Engineer: How does a binder grip a surface where greasy side chains lie among charged ones? This site on bacterioferritin, from a Bacillota bacterium, mixes leucines, valines and methionines with acidic residues, which are costly to bury without a partner.

The target sequence is: MQGDPRLIEALNALLADELAAINQYVVHAEMCEDWGYGKLHESFEKRAITEMRHAEELIGRILFLGGKPIVTKLTSIQIGDDVPKQLEFDRQAEERAIKAYNDAIALAAEVGDNATKDMLVEILKDEDQHMDELEELLEQIEHMTLPIFLTTQVG

The starting 88-residue minibinder is: MSLSKKEQLELIARFFKRMAEKYVDDDVIEAIKDFAEPFDAEAVIELATEEIPRHQSPGGSRDGIRAYLFMIQLIYWLDQLQKFDSSQ

Predicted starting complex, target first:
Amino acid sequence: MQGDPRLIEALNALLADELAAINQYVVHAEMCEDWGYGKLHESFEKRAITEMRHAEELIGRILFLGGKPIVTKLTSIQIGDDVPKQLEFDRQAEERAIKAYNDAIALAAEVGDNATKDMLVEILKDEDQHMDELEELLEQIEHMTLPIFLTTQVG
Amino acid sequence: MSLSKKEQLELIARFFKRMAEKYVDDDVIEAIKDFAEPFDAEAVIELATEEIPRHQSPGGSRDGIRAYLFMIQLIYWLDQLQKFDSSQ
């Protein structure tokens, strides 16, 4: 099928963001594993795997629309040297993702591609959940302090 | 303790190597190695990307799609490490 070139470009932009998020979350997961924070490691890794599923869906849709997936161009990543910075950088990445997905949803509707719109809406629900989880962890650090919070993350 | 760019790339490569070994068939890995060079990583990634749609059919293996994505990422990051080292 031949899709709207603007939509294909937007899907490739989302793909670049997803690939960046995958790698950012993977680095944070591996750092937390090396530090012995097993629960944080599991949380970051699970989120990275979810972003991999988003990348798979984007690639499949780009191919269906007659576009070429660009998997070698990633947006920049931000690596936190400690847990609060990791969570804040990841929160910012999710915030940018939420905006970008909303913009692409509007474009999909504009060009009359409701199947793409529906796929992007389902992905956006995952990004909202990620944002909620990251904000909760940051609030826990504020409420109980970092040293106490980290004791809950060992495992 | 700040991680250098090289250290970040090494952590990323470590993760994707572990995942590729878990999900990608050894025969597929060996076939790709036969065609891959550091300078041709993009061509190998493009070939692997074309395999993803063959695994998206109803009842198809989602592990197969994930395996190709992990392999593409591994090749990409190994290529980035080589380019980083060459820029020293």
């Amino acid at each position: 099928m031949q899709g709207d070139p603007r939509l294909i470009e937007a899907l490739n932009a989302l793909l670049a963001d997803e690939l960046a998020a995958i790698n950012q979350y993977v680095v944070h997961a591996e750092m937390c594993e090396d530090w012995g924070y097993g629960k944080l490691h599991e949380s970051f890794e699970k989120r990275a795997i979810t972003e991999m599923r988003h990348a798979e869906e984007l690639i499949g849709r780009i191919l269906f629309l007659g576009g070429k997936p660009i998997v070698t161009k990633l947006t920049s990543i931000q690596i936190g040297d400690d847990v609060p910075k990791q969570l804040e950088f990841d929160r910012q990445a999710e915030e940018r993702a939420i905006k970008a997905y909303n913009d692409a949803i509007a474009l999909a509707a504009e060009v009359g591609d409701n199947a793409t719109k529906d796929m992007l809406v389902e992905i956006l629900k995952d990004e909202d959940q990620h944002m909620d989880e990251l904000e909760e962890l940051l609030e826990q650090i504020e409420h109980m302090t970092l040293p106490i919070f980290l004791t809950t993350q060992v495992g | 303790m700040s991680l250098s760019k090289k250290e970040q790339l090494e952590l990323i490569a470590r993760f994707f190597k572990r995942m590729a070994e878990k999900y990608v068939d050894d025969d597929v890995i060996e076939a790709i190695k036969d065609f891959a060079e550091p300078f041709d990583a993009e061509a190998v990634i493009e070939l692997a990307t074309e395999e993803i749609p063959r695994h998206q059919s109803p009842g198809g293996s989602r592990d197969g799609i994930r395996a190709y994505l992990f392999m593409i990422q591994l090749i990409y990051w190994l290529d980035q490490l080589q380019k980083f080292d060459s820029s020293q």

Analyst: None of these binders has been made or assayed, so structures and outcomes alike are predictions.

Engineer: What would you expect from the binder edits F15R, P53L and L69F?

Analyst: Weaker binding, likely. In the first helix, Phe15 lies against the target's Val26, Glu45 and Met52, a largely greasy spot that may suit arginine poorly. The variant has no reliable pose, so that remains an inference.

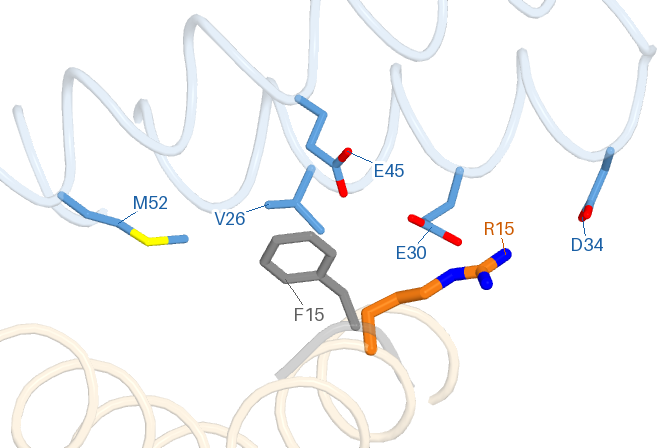
F15R, overlaid on the earlier pose near target Val26, Glu45 and Met52, with the old side chain gray, the new orange and target residues blue. Throughout, dashed lines are the polar contacts of just the one model drawn; the description keeps to bonds found in a majority of the models.

Engineer: How would binding shift with L11F, R14L and I72V?

Analyst: It would likely weaken. Leucine cannot reproduce Arg14's salt bridges to target Glu30 and Asp34, and valine shortens the side chain touching target Val71. The new contacts are too uncertain to assign blame.

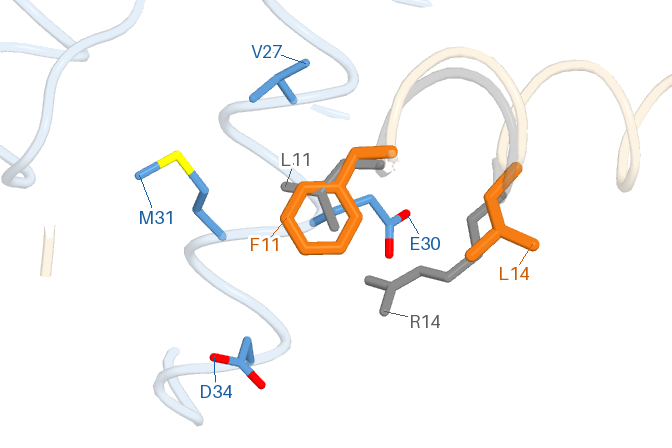
L11F and R14L beside target Val27, Glu30, Met31 and Asp34.

Engineer: What happens with F15H, R66I and Q73D?

Analyst: Predicted binding goes down. R66I removes a positive charge near target Arg53, but histidine makes position 15 more polar, and Asp73 brings charge toward target Leu19 and Val71. Those may be the costs, though the pose is unresolved.

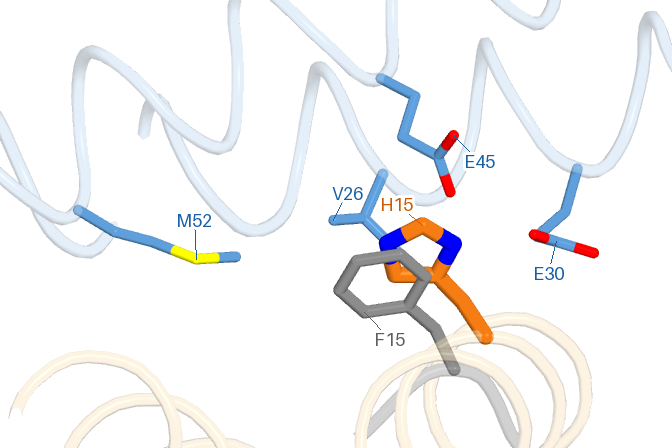
F15H near target Val26, Glu30, Glu45 and Met52.

Engineer: Summarise the consequence of S2P, Q8E and L69I.

Analyst: Essentially unaltered binding is predicted, so the starting sequence remains the working design. Ser2 and Leu69 only graze the target, perhaps leaving little to lose, while Gln8 touches target Ile79. The variant's placement is uncertain.

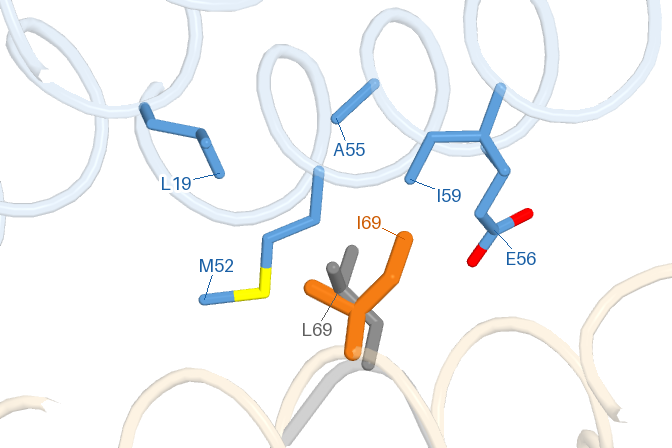
L69I facing target Leu19, Met52, Ala55, Glu56 and Ile59.

Engineer: What would you expect from Q8E, R18H and F70Y?

Analyst: Expect weaker binding. Arg18 bridges to target Glu30 and Glu45, which the shorter, mostly neutral histidine would struggle to do. Tyr70 adds a hydroxyl where phenylalanine meets target Met52. No dependable pose emerges to separate these possibilities.

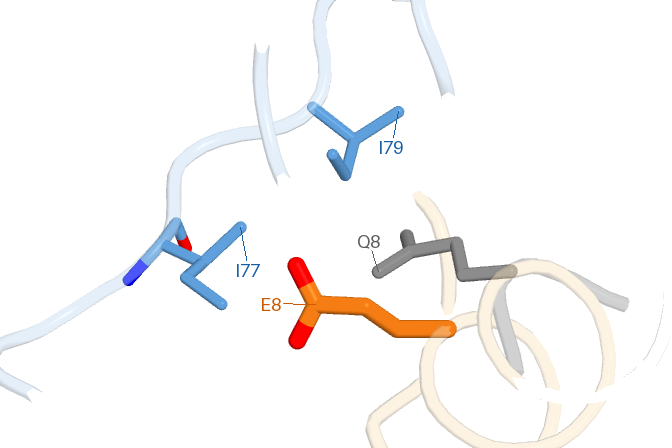
Q8E near target Ile77 and Ile79.

Engineer: How would binding shift with S2L, F16Y and S61R?

Analyst: It would probably strengthen greatly, and this becomes the working design. Leu2 rests against target Asp81, which serine only brushed. Phe16 lay against target Ile22 and Met52, whereas tyrosine's hydroxyl hydrogen-bonds to target Asn23. Arg61 makes no lasting contact. Elsewhere, the binder's Phe15 gains target Ile22, and its Arg66 no longer sits near the like charge of target Arg53. Better seating overall may explain the gain, but no edit can claim it alone.

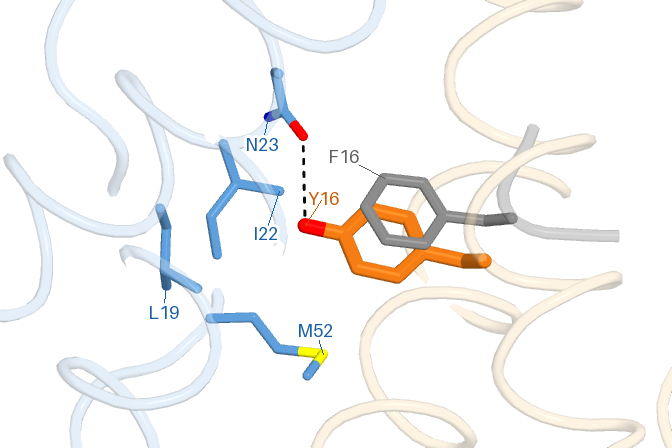
F16Y among target Leu19, Ile22, Asn23 and Met52.

Engineer: What happens with Q8H, F15Y and Q73R?

Analyst: Binding likely falls sharply, and the pose becomes unreliable. Tyr15 adds a hydroxyl to a ring that touches target Ile22 and Val26. In the fourth helix, Gln73 hydrogen-bonds to the backbone of target Val71, a fit the longer arginine may spoil.

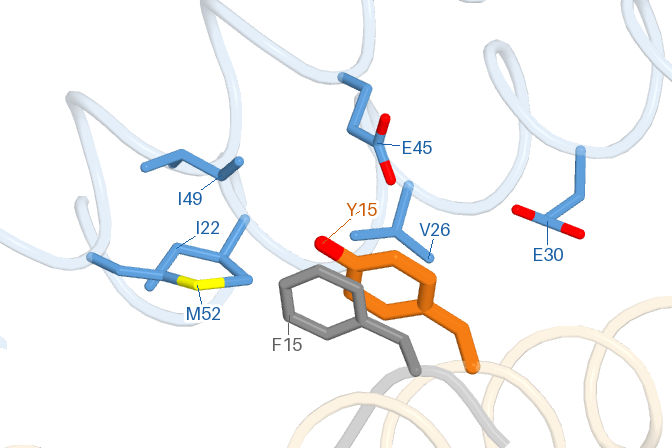
F15Y near target Ile22, Val26, Ile49 and Met52.

Engineer: Summarise the consequence of L3P, L11W and R66K.

Analyst: Enhanced binding is predicted, and all three edits join the working design. Leu11 reached only target Glu30, while tryptophan's broad ring also covers Val27 and Met31. Pro3 keeps target Met31 and adds Ile79, and Lys66 preserves arginine's salt bridge to target Glu56. Wider nonpolar coverage plausibly helps, even though the binder's Tyr16 loses its hydrogen bond.

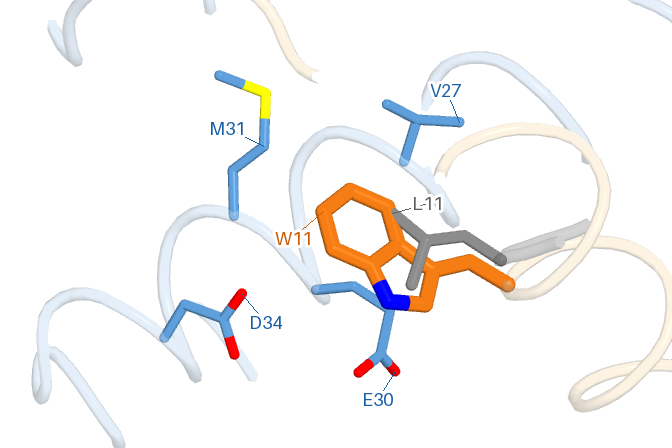
L11W beside target Val27, Glu30, Met31 and Asp34.

Engineer: What would you expect from M19I, R54Q and R61M?

Analyst: Much weaker binding, likely. Ile19 touches target Met52 just as methionine did, and positions 54 and 61 have no stable partner before or after. The binder's Thr49 and Tyr68 lose target Lys68 and Val71 respectively, but the contacts don't explain so large a drop.

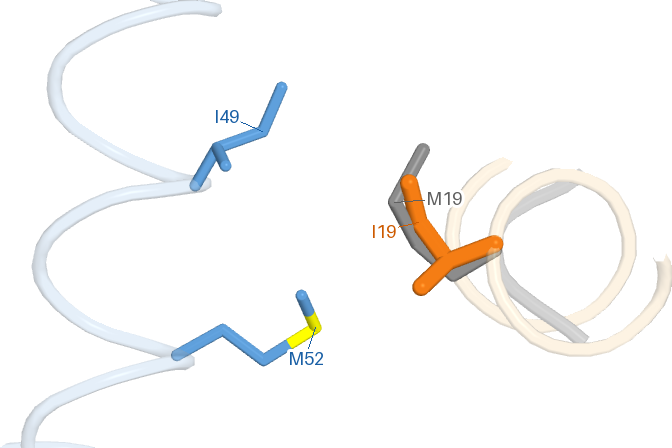
M19I near target Ile49 and Met52.

Engineer: How would binding shift with P3S, Y68Q and Q73M?

Analyst: It would likely weaken greatly. Serine and glutamine offer less nonpolar surface than Pro3 presents to target Met31 and Ile79, or Tyr68 to target Ile59 and Val71. Methionine cannot make Gln73's hydrogen bond. These are inferred costs, since the variant cannot be placed reliably.

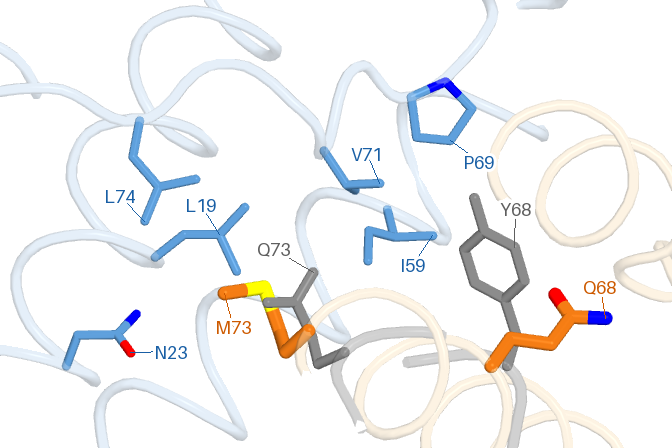
Q73M and Y68Q near target Leu19, Ile59, Pro69 and Val71.

Engineer: What happens with W11F, R14L and F70Q?

Analyst: Binding likely goes down. The smaller ring at 11 keeps target Val27 and Glu30 but loses Met31. Gln70 still meets target Met52, though with a polar side chain. Arg14 only grazes target Glu30 in the working design, so its replacement removes little direct contact.

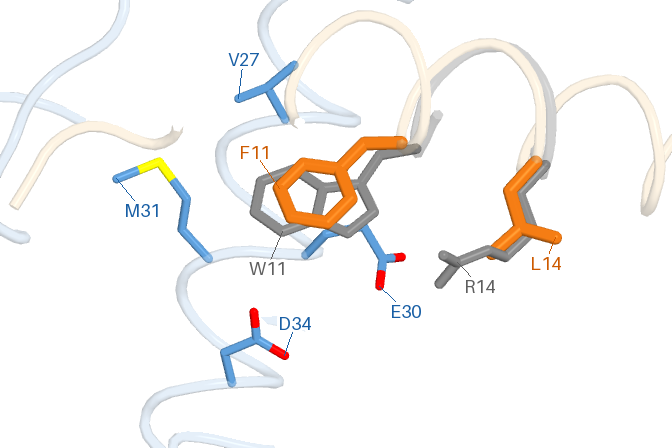
W11F and R14L beside target Val27, Glu30, Met31 and Asp34.

Engineer: Summarise the consequence of W11I, T49F and Y76L.

Analyst: Reduced binding, as modelled. Ile11 trades target Met31 for Val26, and Leu76 only skims target Thr72, where tyrosine sat firmly. Phe49 adds target Leu63 to threonine's contacts, apparently without making up for the lost rings.

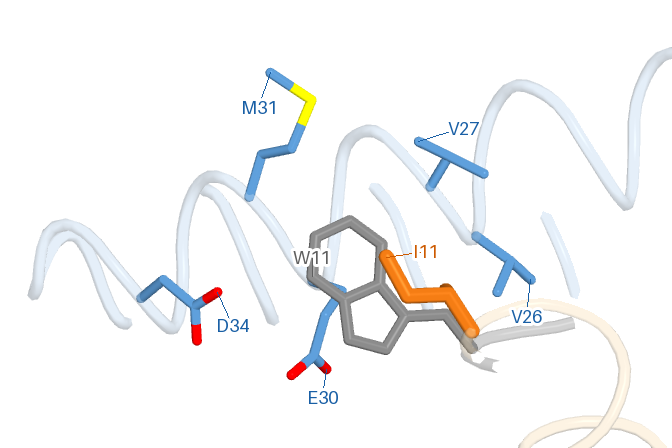
W11I near target Val26, Val27, Glu30 and Met31.

Engineer: What would you expect from W11K, I12L and F70I?

Analyst: Expect roughly unchanged binding, so the working design stays. Lys11 gives up target Val27 and Met31 but forms a salt bridge with Asp34. Leu12 adds target Val26, Ile70 retains target Met52, and the binder's Tyr16 regains its hydrogen bond. Gains and losses seem to cancel.

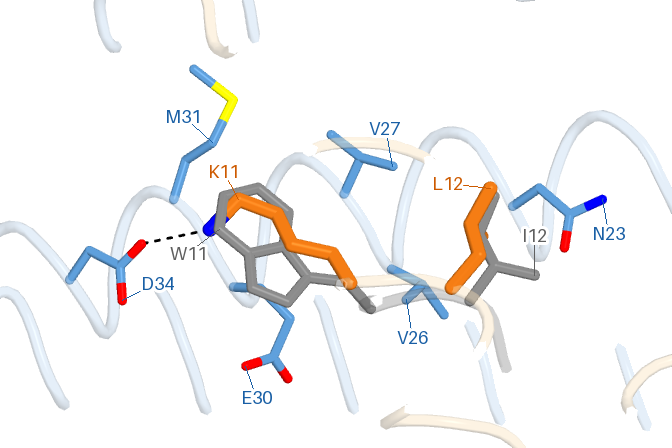
W11K and I12L near target Asn23, Val26, Val27 and Asp34.

Engineer: How would binding shift with F15L, L69Y and F70R?

Analyst: It would likely weaken a great deal. Leu15 keeps target Val26 and Met52 but loses Ile22 and Ile49. Arg70 leaves target Met52 to pair with Glu56, while the binder's Lys66 loses that bridge. Tyr69 touches more of the target than leucine did, but its neighbours Ile65 and Tyr68 lose target Ile59, which suggests crowding.

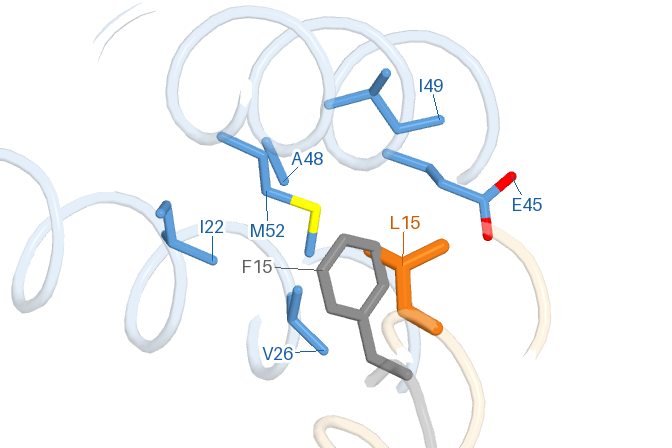
F15L among target Ile22, Val26, Ile49 and Met52.

Engineer: What happens with I12H, Y16Q and I52L?

Analyst: Predicted binding drops steeply. His12 gains a hydrogen bond to target Asn23 but loses isoleucine's contact with Val27. Position 16 makes only glancing contact either way, and Leu52 keeps target Leu63. The polar bond may be poor payment for lost nonpolar contact, though removing the Tyr16 ring could also matter.

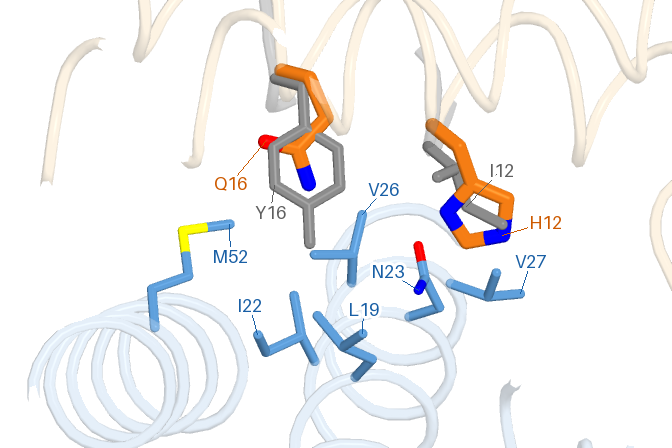
I12H and Y16Q near target Ile22, Asn23, Val27 and Met52.

Engineer: Summarise the consequence of M1S, R54A and Q73M.

Analyst: Reduced binding is expected. Met73 touches target Val71 but cannot hydrogen-bond to its backbone as glutamine does. Positions 1 and 54 make little or no contact, so that bond is the clearest suspect, although R54A might affect the binder's own loop.

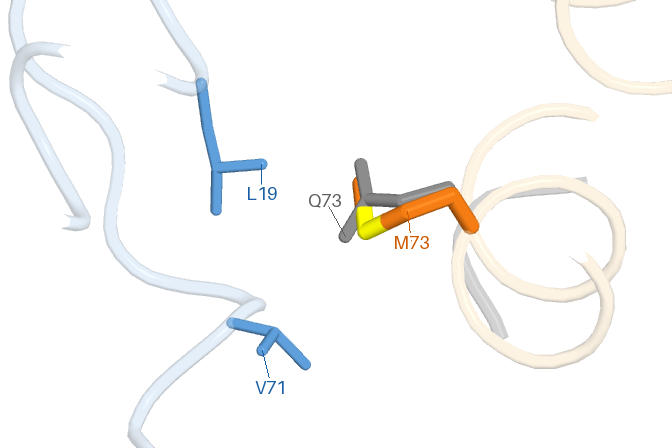
Q73M beside target Leu19 and Val71.

Engineer: What would you expect from Q8I, W11R and Y68L?

Analyst: Far weaker binding, likely. Arg11 forms salt bridges with target Glu30 and Asp34 but gives up Val27 and Met31. Ile8 loosens the contact with target Val27, and Leu68 loses both Ile59 and Val71. Since the Lys11 variant held level, losing the binder's Tyr68 may be the larger cost.

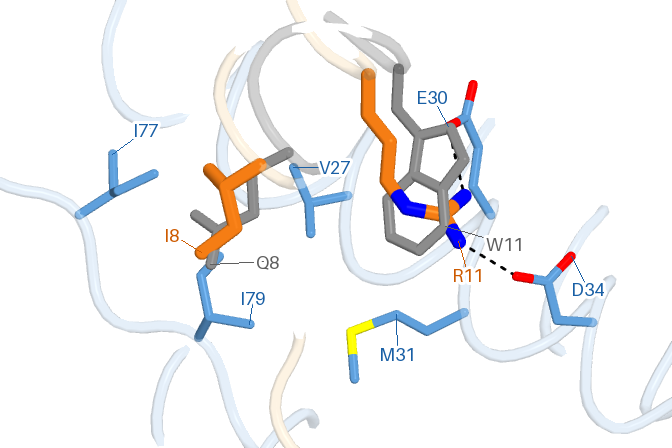
W11R and Q8I near target Val27, Glu30, Asp34 and Ile79.

Engineer: Which design comes out best overall?

Analyst: The one from round eight, carrying S2L, L3P, L11W, F16Y, S61R and R66K. Its predicted binding is far stronger than the start's, and its interface is modelled with confidence.

Its sequence is: MLPSKKEQLEWIARFYKRMAEKYVDDDVIEAIKDFAEPFDAEAVIELATEEIPRHQSPGGRRDGIKAYLFMIQLIYWLDQLQKFDSSQ

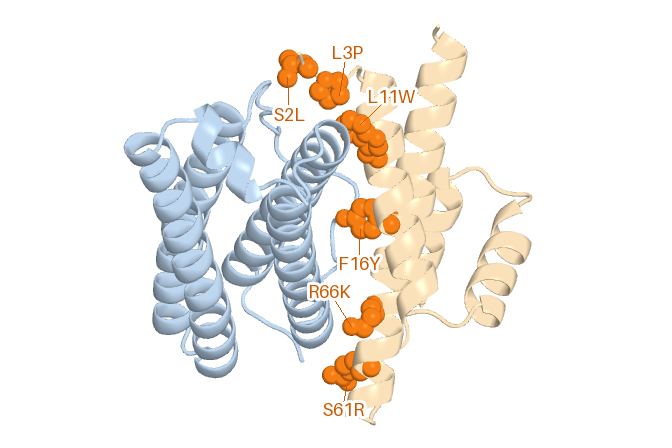
The final complex, with the target pale blue, the binder pale orange and side chains that differ from the start as orange spheres.

Engineer: So what does this target want from a binder?

Analyst: The predictions favor broad nonpolar coverage with a few well-placed polar partners, although every edit was made alongside others. In the binder's first helix, that means phenylalanine at 15 against target Ile22, Val26, Ile49 and Met52, and an aliphatic residue at 12 over Val27. Tryptophan at 11 spans target Val27, Glu30 and Met31, though lysine is tolerated in one combination. Ahead of that helix, the binder's Leu2 and Pro3 cover target Ile79.

In the fourth helix, they favor Tyr68 across target Ile59 and Val71, a modest aliphatic residue at 69, a nonpolar one at 70 against target Met52, and Tyr76 against target Thr72. Gln73 supplies the hydrogen bond to the backbone of target Val71, while Lys66 and the first helix's Arg18 pair with target Glu56 and Glu45 respectively.

Avoid replacing the binder's Phe15, Tyr68 or Gln73, or putting a ring at 69, since every such variant is predicted to bind more weakly. Be wary, too, of giving up nonpolar contact for a new salt bridge or hydrogen bond, because here the predicted benefit often fails to appear.